The target is a DUF465 domain-containing protein from Pseudomonas.

Target sequence (its residues carry no prefix): MPVPHDLYQDLKRSKEEVQQKRTKDPLLDSLLNKYSQADAEVVKAEEAKSSDDTVTKLKAKRLEVKDKIVKQLGSSS

Starting antibody Fv (H: marks the heavy chain and L: the light, each numbered sequentially): VH: EVQLVQSGAEVKKPGESLKISCKGSGYTFSKYDIGWVRQMPGKGLEWMGIIFPYDSDIRYSPSFQGQVTISADKSITTAYLQWSSLKASDTAMYYCARMIPPGGFDYWGQGTLVTVSS VL: DIVMTQTPLSSPVTLGQPASISCRSSQSVLNILGNNGLSWLQQRPGQPPRLLIYDASRRASGVPDRFSGSGAGTDFTLKISRVEAEDVGVYYCMQHYNFIGTFGGGTKVEIK

Modelled complex:
């Protein structure tokens, strides 16, 4: 199965809810954009067949951003 | 109301340094990106770079990387654009602008005209 | 860099008639979040730019409903349903897909 990164499933939130929250929470918006960039870096590194170590570091960065998104969603009213 | 107020027009000579400012008010400054845009006389808009003041994440267009320095001081809600050595080709109008979620520059400064001539 | 190509370069329009401006990107500006990193700006003579449309189709606050945006991915259109004298100016698309933005070359709208 292809790996489309479904961030919304990981967050257990709908796309609509998250997109609405980001319009009222600029910190959440910034994190979402950073996640999109981090994901693109992983995909690019995998397509370029970069070393396992490089890909692992990029995946760790992507996960770190996702964890910050989870925290920001939990602190948003 | 949201406002971005830029420093006044500058007339400089090649080789001089310059730092222009963009002061934001009426919103939480640290939580919105501030972008810098160049418009040379009679020309279109050029995206220079952007800063997120909350964590000082700065991104430059490749054409401007190493040519200018973008910074911000959250304590006085001000973003800066800076040259260490101006060139005549730096003559332009410079705008700062605030980015809204999920993207788009919703508020703009009035512009700072920089003229660099011998 | 993502190259933004606007057409036409100039759009003379009769008052009250529609205008349509096209913007094409060299690669998709639709991100994995489902947002098109595409906005439209208006610059009236002697003024700073003004936001009209963001996320390809969402109208900014205070923008009249005669302005509408459409498109996704690589092809985008700004439409003015009935051009008024105050709509004279230069219109720009801007992409903000991946932090590094770029502008289209601009389209001058004028009354003929």

Every structure and outcome here is a computed prediction, untested by experiment.

Problem: H:Tyr54, in CDR-H2, rests against the target's Leu27. What is the predicted verdict on H:Tyr54→Met?

Solution: Detrimental, relative to the starting design. Methionine still reaches Leu27, but H:Lys31 loses its contact with that leucine and H:Arg59 its hydrogen bond to Gln37. A rigid ring may steady this part of the interface better than a flexible chain does, so tyrosine stays.

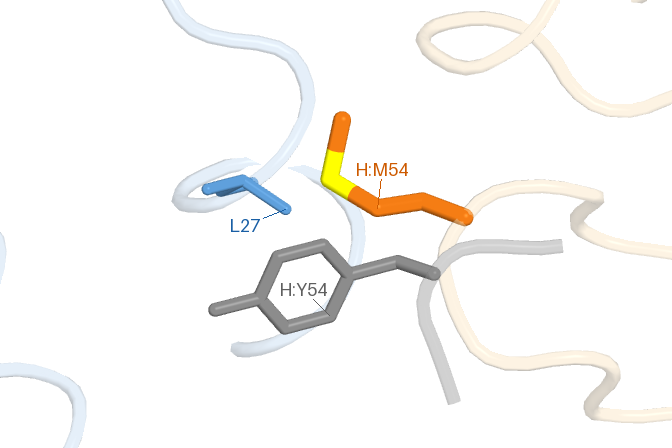
H:Tyr54→Met beside Leu27, with the old side chain in gray, the new one in orange and target residues in blue. The close-ups each come from a single predicted structure, whose polar contacts are dashed; the discussion ignores those that don't recur across predictions.

Problem: H:Tyr54 is not the only aromatic contact: L:Phe99, in CDR-L3, lies across Asn33, Lys34 and Gln37 on a target helix. Which label fits the prediction for L:Phe99→Asp: beneficial, detrimental or neutral?

Solution: Detrimental. Aspartate touches only Gln37 and forms no salt bridge with Lys34, while H:Lys31 again leaves Leu27. Polar target residues have carbon atoms to cover too, and a broad ring probably does that better than a short, charged group.

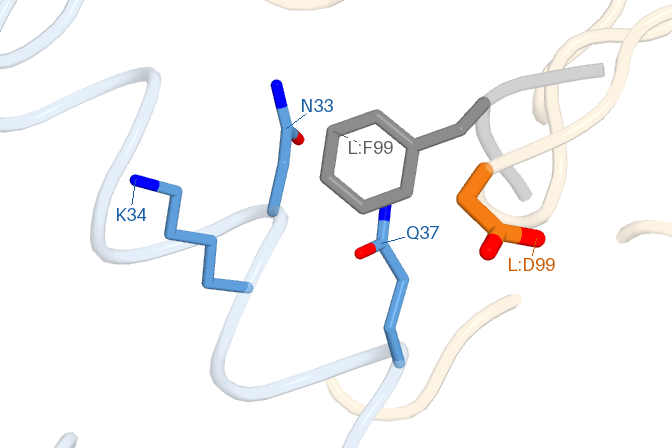
L:Phe99→Asp with the target's Asn33, Lys34 and Gln37.

Problem: L:Leu33, in CDR-L1, leans on the target's Leu32 and hydrogen-bonds through its backbone to Tyr8 and Gln19. Is predicted binding tighter or looser after L:Leu33→Ile?

Solution: Neither, really, and leucine stays. Isoleucine keeps the Leu32 contact and the Tyr8 bond, though not the bond to Gln19. The two isomers seem to serve this hydrophobic spot about equally.

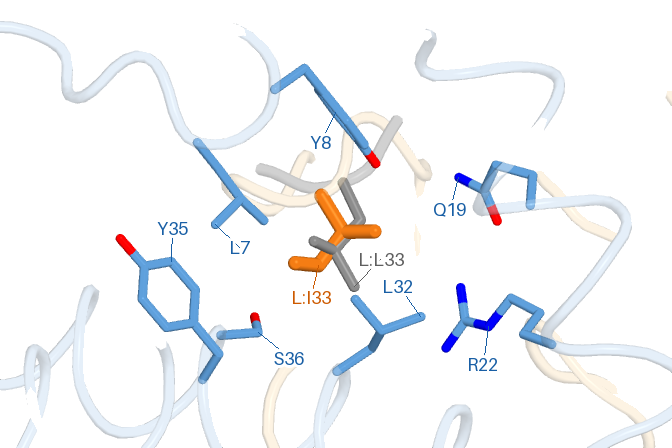
L:Leu33→Ile among target residues including Tyr8, Gln19 and Leu32.

Problem: L:Asn98, in CDR-L3, sits against Gln37. Does the L:Asn98→His mutant retain less predicted affinity than the best design so far?

Solution: No, it is predicted to hold more, and the substitution is carried forward. Histidine nestles against Ser36 and Gln37, hydrogen-bonding to the backbone of both and to the serine side chain. Its ring offers a flat surface together with polar nitrogens, which likely suits this polar stretch of helix.

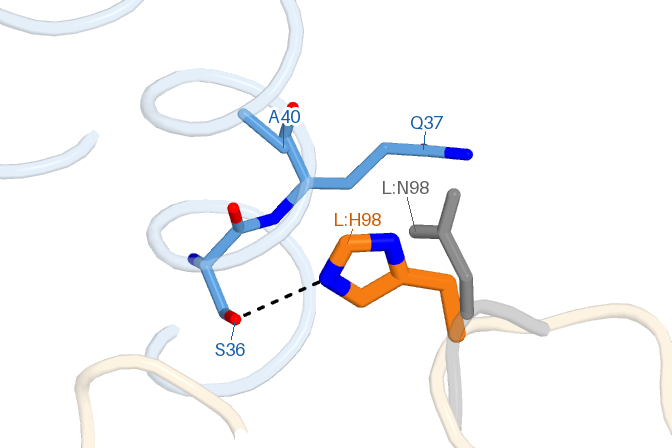
L:Asn98→His with the target's Ser36, Gln37 and Ala40.

Problem: L:Asn35, in CDR-L1, hydrogen-bonds to Gln19 and Arg22. What verdict does the prediction give on L:Asn35→Thr?

Solution: Detrimental. Threonine only grazes those partners, and H:Pro101 loses its contact with Arg22. Being polar is apparently insufficient: the hydroxyl sits closer to the backbone than asparagine's amide and probably cannot bridge the same gap.

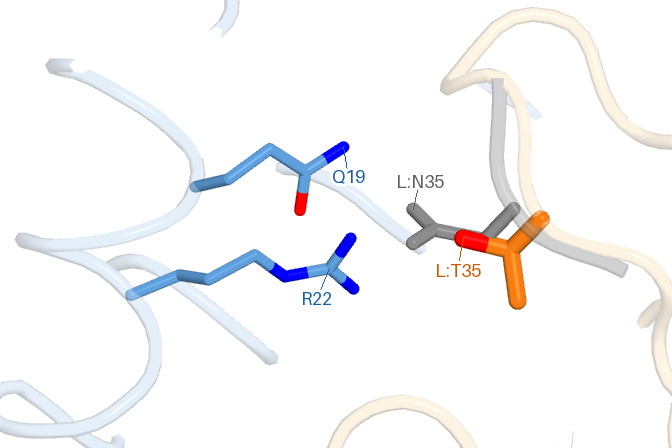
L:Asn35→Thr with the target's Gln19 and Arg22.

Problem: Return to L:Phe99, which covers Asn33, Lys34 and Gln37. Is L:Phe99→Ile predicted to be beneficial, detrimental or neutral?

Solution: Detrimental. Isoleucine holds on to Lys34 alone, and a new contact between L:His98 and Ala40 does not compensate. The position seems to need the ring's breadth as well as its hydrophobic character.

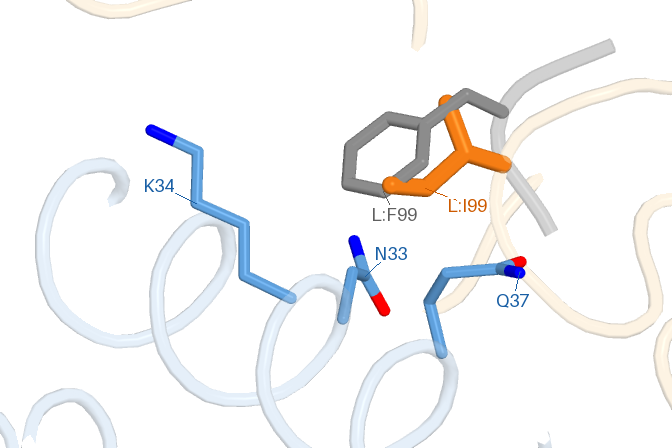
L:Phe99→Ile with the target's Asn33, Lys34 and Gln37.

Problem: H:Pro102, in CDR-H3, just brushes Gln19, Arg22 and Asp29, while L:His98 hydrogen-bonds to Ser36 and Gln37. Is modelled binding tighter or looser after H:Pro102→Phe/L:His98→Tyr?

Solution: Looser, in the prediction. Phenylalanine settles against Gln19, Arg22 and Thr23, with a backbone hydrogen bond to Asp29. Tyrosine touches Gln37 and Ala40 but makes none of histidine's hydrogen bonds. That loss may outweigh the added packing, although the substitutions cannot be judged separately.

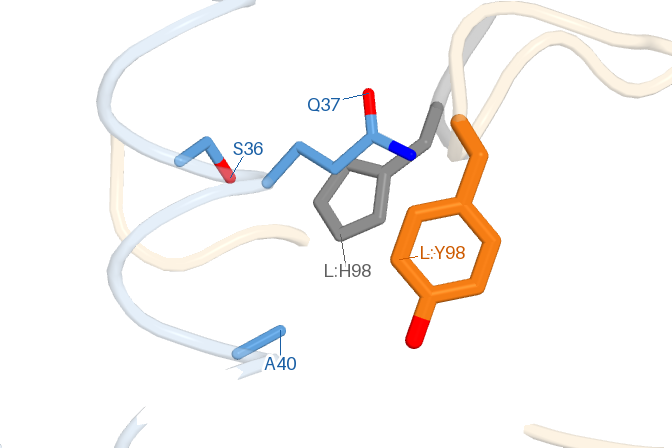
L:His98→Tyr with the target's Ser36, Gln37 and Ala40.

Problem: H:Phe52, in CDR-H2, contacts Leu27 and Ser30, and H:Pro101, in CDR-H3, contacts Arg22, Thr23 and Asp29. Does the H:Phe52→Tyr/H:Pro101→Asn mutant retain less predicted affinity than the best design so far?

Solution: Yes, it is predicted to retain far less. Tyrosine adds a contact with Lys34, asparagine hydrogen-bonds to Asn33, and the antibody shifts on the target. H:Asp55 and H:Asp57 lose their salt bridges to Lys34, and H:Arg59 its bond to Gln37. New contacts, including a bridge from H:Asp33 to Lys34, do not make up for this. Either substitution could be behind the rearrangement.

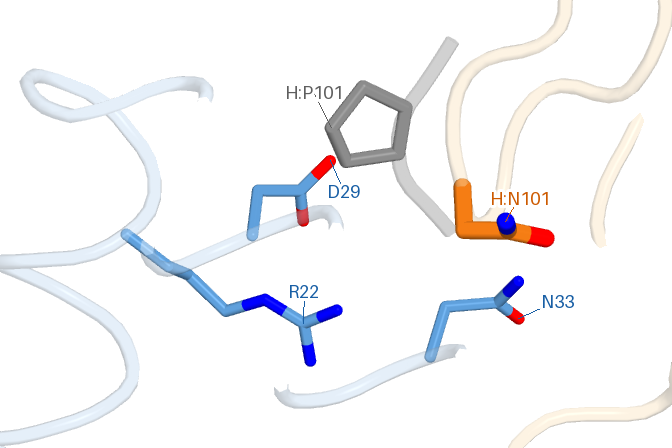
H:Pro101→Asn with the target's Arg22, Asp29 and Asn33, the old binder laid onto the new pose.

Problem: In CDR-L1, L:Gly34 scarcely meets Lys15, and L:Asn35 bonds to Gln19 and Arg22. What is the computed verdict on L:Gly34→Phe/L:Asn35→Glu?

Solution: Strongly detrimental. Phenylalanine lies against Tyr8, and glutamate keeps a hydrogen bond to Gln19 while forming a salt bridge with Arg22. These attractive contacts do not explain the result. Replacing glycine may strain the loop, or burying a charge may cost more than the bridge returns.

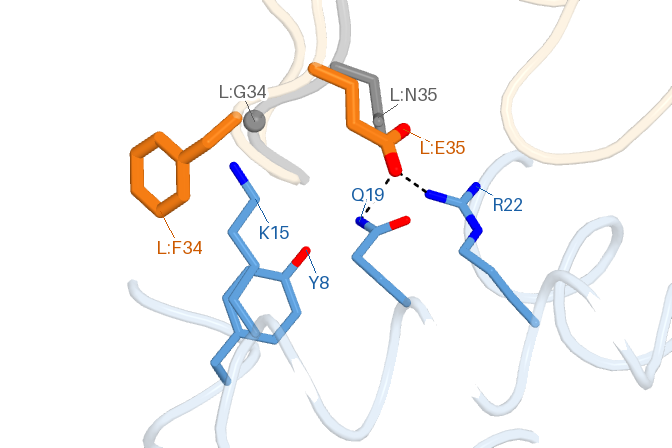
L:Gly34→Phe/L:Asn35→Glu with the target's Tyr8, Lys15, Gln19 and Arg22.

Problem: In CDR-H3, H:Ile100 has no lasting contact with the target, and H:Pro102 only skims Gln19, Arg22 and Asp29. Which label does the prediction give H:Ile100→Met/H:Pro102→Leu: beneficial, detrimental or neutral?

Solution: Beneficial, and both substitutions join L:His98 in the best design so far. Leucine presses against Arg22 and Thr23, and its backbone hydrogen-bonds to Asp29, which methionine lightly touches. H:Pro101 trades Arg22 for Pro26. Unlike proline, leucine has a backbone NH to offer a carboxylate. This plausibly helps, but neither substitution is tested alone.

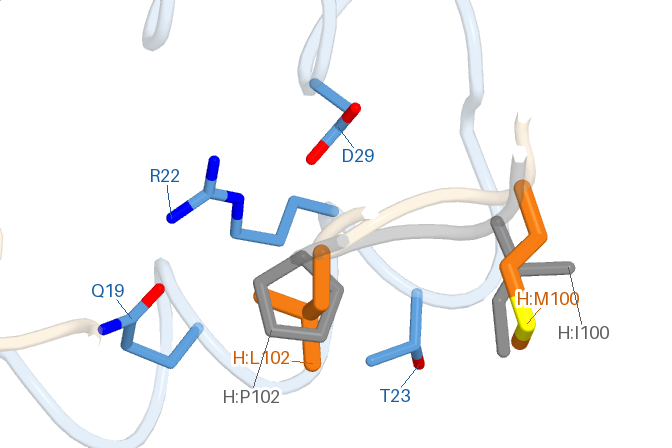
H:Ile100→Met/H:Pro102→Leu with the target's Gln19, Arg22, Thr23 and Asp29.

Problem: H:Pro101 now fits against Thr23, Pro26 and Asp29. Should we expect tighter or looser binding after H:Pro101→Ser?

Solution: Looser, as computed. Serine hydrogen-bonds to Arg22 and Asp29 and touches Asn33, and H:Met100 settles onto Pro26 and Asp29. However, neither the serine nor H:Leu102 now lies against Thr23. Proline's shape and stiffness may be worth more here than added hydrogen bonds, which must compete with water.

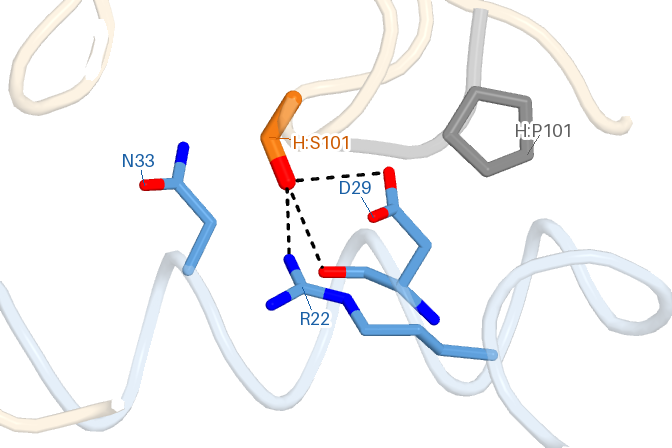
H:Pro101→Ser with the target's Arg22, Asp29 and Asn33, the old binder laid onto the new pose.

Problem: L:Asn35 still hydrogen-bonds to Gln19 and Arg22. Does the L:Asn35→Arg mutant retain less modelled affinity than the best design so far?

Solution: Yes, it is predicted to retain less. Arginine bonds to Asn33 instead and brings its positive charge near Arg22. Although CDR-L1 gains contacts with Leu7, Tyr8 and Ser36, L:Leu33 loses its bond to Gln19 and L:His98 its bond to the Ser36 backbone. Repulsion and the lost bonds are likely causes.

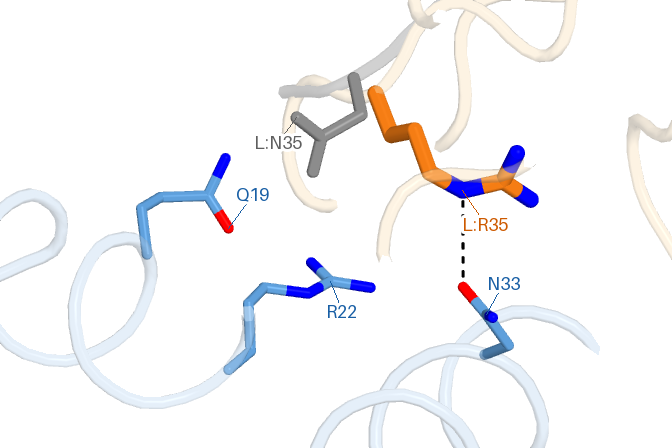
L:Asn35→Arg with the target's Gln19, Arg22 and Asn33.

Problem: H:Pro101 touches Thr23, Pro26 and Asp29, while L:Leu33 touches Leu32 and bonds to Tyr8 and Gln19. What is the predicted verdict on H:Pro101→Phe/L:Leu33→Ile?

Solution: Strongly detrimental. The antibody cannot be placed reliably on the target, so there are no new contacts to interpret. Since L:Leu33→Ile alone is neutral in the starting design, suspicion falls on the bulky ring replacing proline, though this remains an inference.

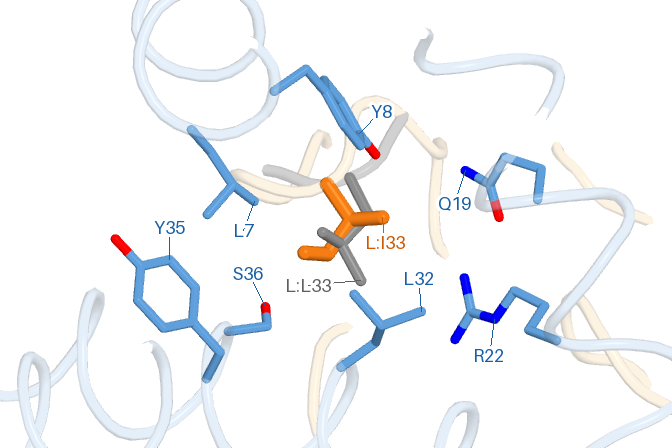
L:Leu33→Ile with nearby target residues, including Tyr8, Gln19 and Leu32.

Problem: L:Gly37, in CDR-L1, makes no persistent contact with the target. Is L:Gly37→Val computed to be beneficial, detrimental or neutral?

Solution: Beneficial, and it is carried forward. Valine has no persistent target contact either, but backbone hydrogen bonds appear from L:Ile32 to Ser36 and from L:His98 to Gln37. The effect is presumably indirect: a branched residue restricts the backbone and may brace the light-chain loops in a useful shape.

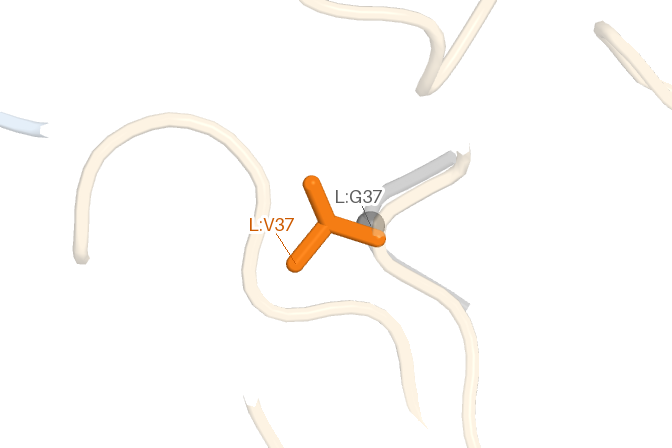
L:Gly37→Val, with no target residue close enough to be drawn.

Problem: In this updated design, L:Phe99 still spans Asn33, Lys34 and Gln37. Is predicted binding tighter or looser after L:Phe99→Asp here?

Solution: Looser again, by prediction. Aspartate touches and hydrogen-bonds to Gln37 but abandons Asn33 and Lys34. Despite some added heavy-chain packing, the bonds that arrive with L:Val37 disappear, as does that from L:His98 to the Ser36 backbone. The ring may support its neighbours as well as cover the helix.

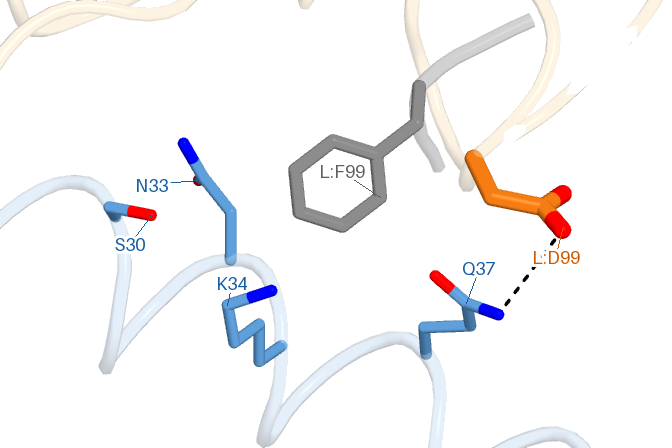
L:Phe99→Asp with the target's Ser30, Asn33, Lys34 and Gln37.

Problem: H:Phe52 covers Leu27 and Ser30, and L:Phe99 covers Asn33, Lys34 and Gln37. Does the H:Phe52→Ser/L:Phe99→Val mutant retain less computed affinity than the best design so far?

Solution: Yes, it is expected to retain less. Serine exchanges the ring's contacts for a hydrogen bond to Lys34. Valine touches Lys34 and Gln37, bonding to the latter through its backbone, but misses Asn33. Heavy-chain aspartates gain contacts, while CDR-L1 loses bonds to Tyr8 and Ser36. Lost aromatic surface probably matters, though each substitution's share is unknown.

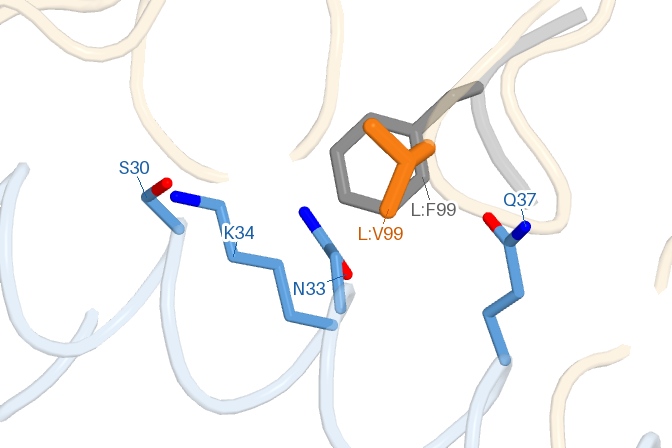
L:Phe99→Val with the target's Ser30, Asn33, Lys34 and Gln37.

Problem: H:Leu102 rests on Arg22 and Thr23, its backbone bonded to Asp29. What is the modelled verdict on H:Leu102→Ile?

Solution: Neutral, so leucine stays. Isoleucine reproduces those contacts. Elsewhere H:Lys31 gains Pro26, while L:Leu33 leaves Ser36 and the L:His98 backbone loses its bond to Gln37. With similar bulk and the same backbone NH, branching seems to matter little.

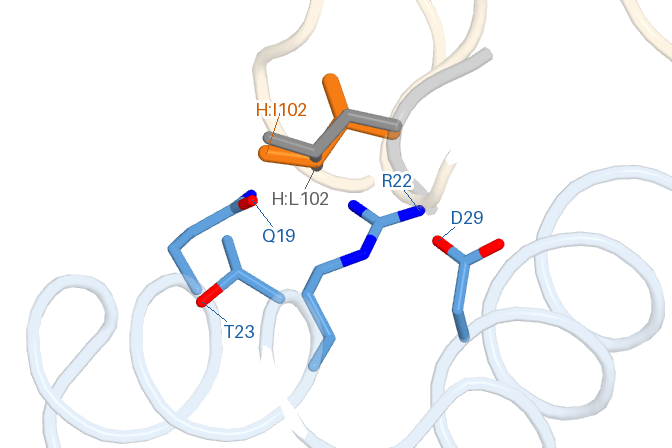
H:Leu102→Ile with the target's Gln19, Arg22, Thr23 and Asp29.

Problem: H:Phe52 lies against Leu27 and Ser30. Which label suits the prediction for H:Phe52→Thr: beneficial, detrimental or neutral?

Solution: Detrimental. Threonine gives up both contacts and hydrogen-bonds to Lys34, which loses its salt bridge with H:Asp55. H:Asp33 gains a bond to Ser30, but CDR-L1 loses contacts with Ser36. A small polar group appears to be a poor replacement for a ring covering Leu27.

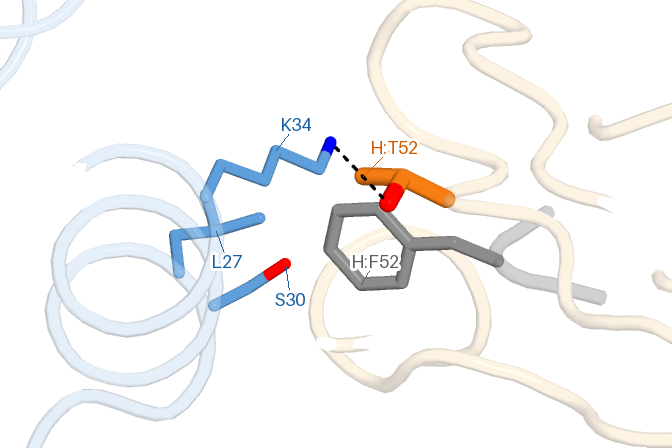
H:Phe52→Thr with the target's Leu27, Ser30 and Lys34.

The best design overall carries H:Ile100→Met/H:Pro102→Leu/L:Gly37→Val/L:Asn98→His. It is predicted to be far better than the start, and its interface is modelled with confidence.

Final sequence: VH: EVQLVQSGAEVKKPGESLKISCKGSGYTFSKYDIGWVRQMPGKGLEWMGIIFPYDSDIRYSPSFQGQVTISADKSITTAYLQWSSLKASDTAMYYCARMMPLGGFDYWGQGTLVTVSS VL: DIVMTQTPLSSPVTLGQPASISCRSSQSVLNILGNNVLSWLQQRPGQPPRLLIYDASRRASGVPDRFSGSGAGTDFTLKISRVEAEDVGVYYCMQHYHFIGTFGGGTKVEIK

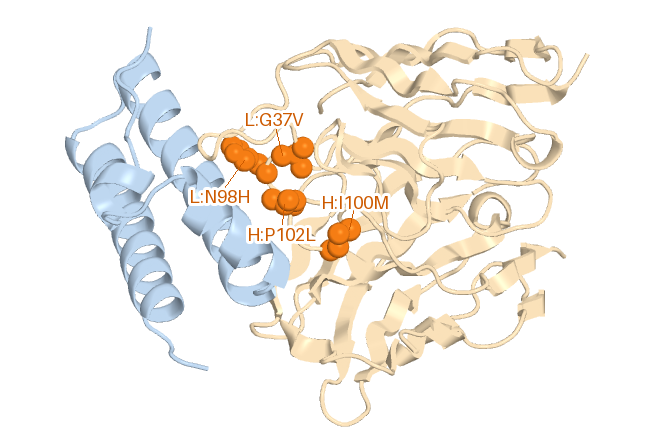
The whole final complex, with the target in pale blue, the binder in pale orange and side chains that differ from the start as orange spheres.

What, then, does this target want? Along its helix from Pro26 to Gln37, the predictions favor aromatic cover: phenylalanine at H:52 and L:99, and tyrosine at H:54. Around these rings, the best design keeps H:Asp55 and H:Asp57 paired with Lys34, and H:Arg59 bonded to Gln37. The favored polar contacts are specific, with histidine at L:98 for Ser36 and Gln37, and the neutral amide of asparagine at L:35 for Gln19 and Arg22.

In CDR-H3, the predictions favor proline at H:101, flanked by methionine at H:100 together with leucine or isoleucine at H:102, whose backbone can bond to Asp29. Either isomer also serves at L:33 against Leu32 in the starting design. Behind the interface, valine is favored over glycine at L:37.

The predictions argue against shrinking the aromatic residues, replacing H:Pro101, or putting a shorter or charged side chain at L:35. A new hydrogen bond or salt bridge is no guarantee of improvement, especially when it comes at the expense of existing packing.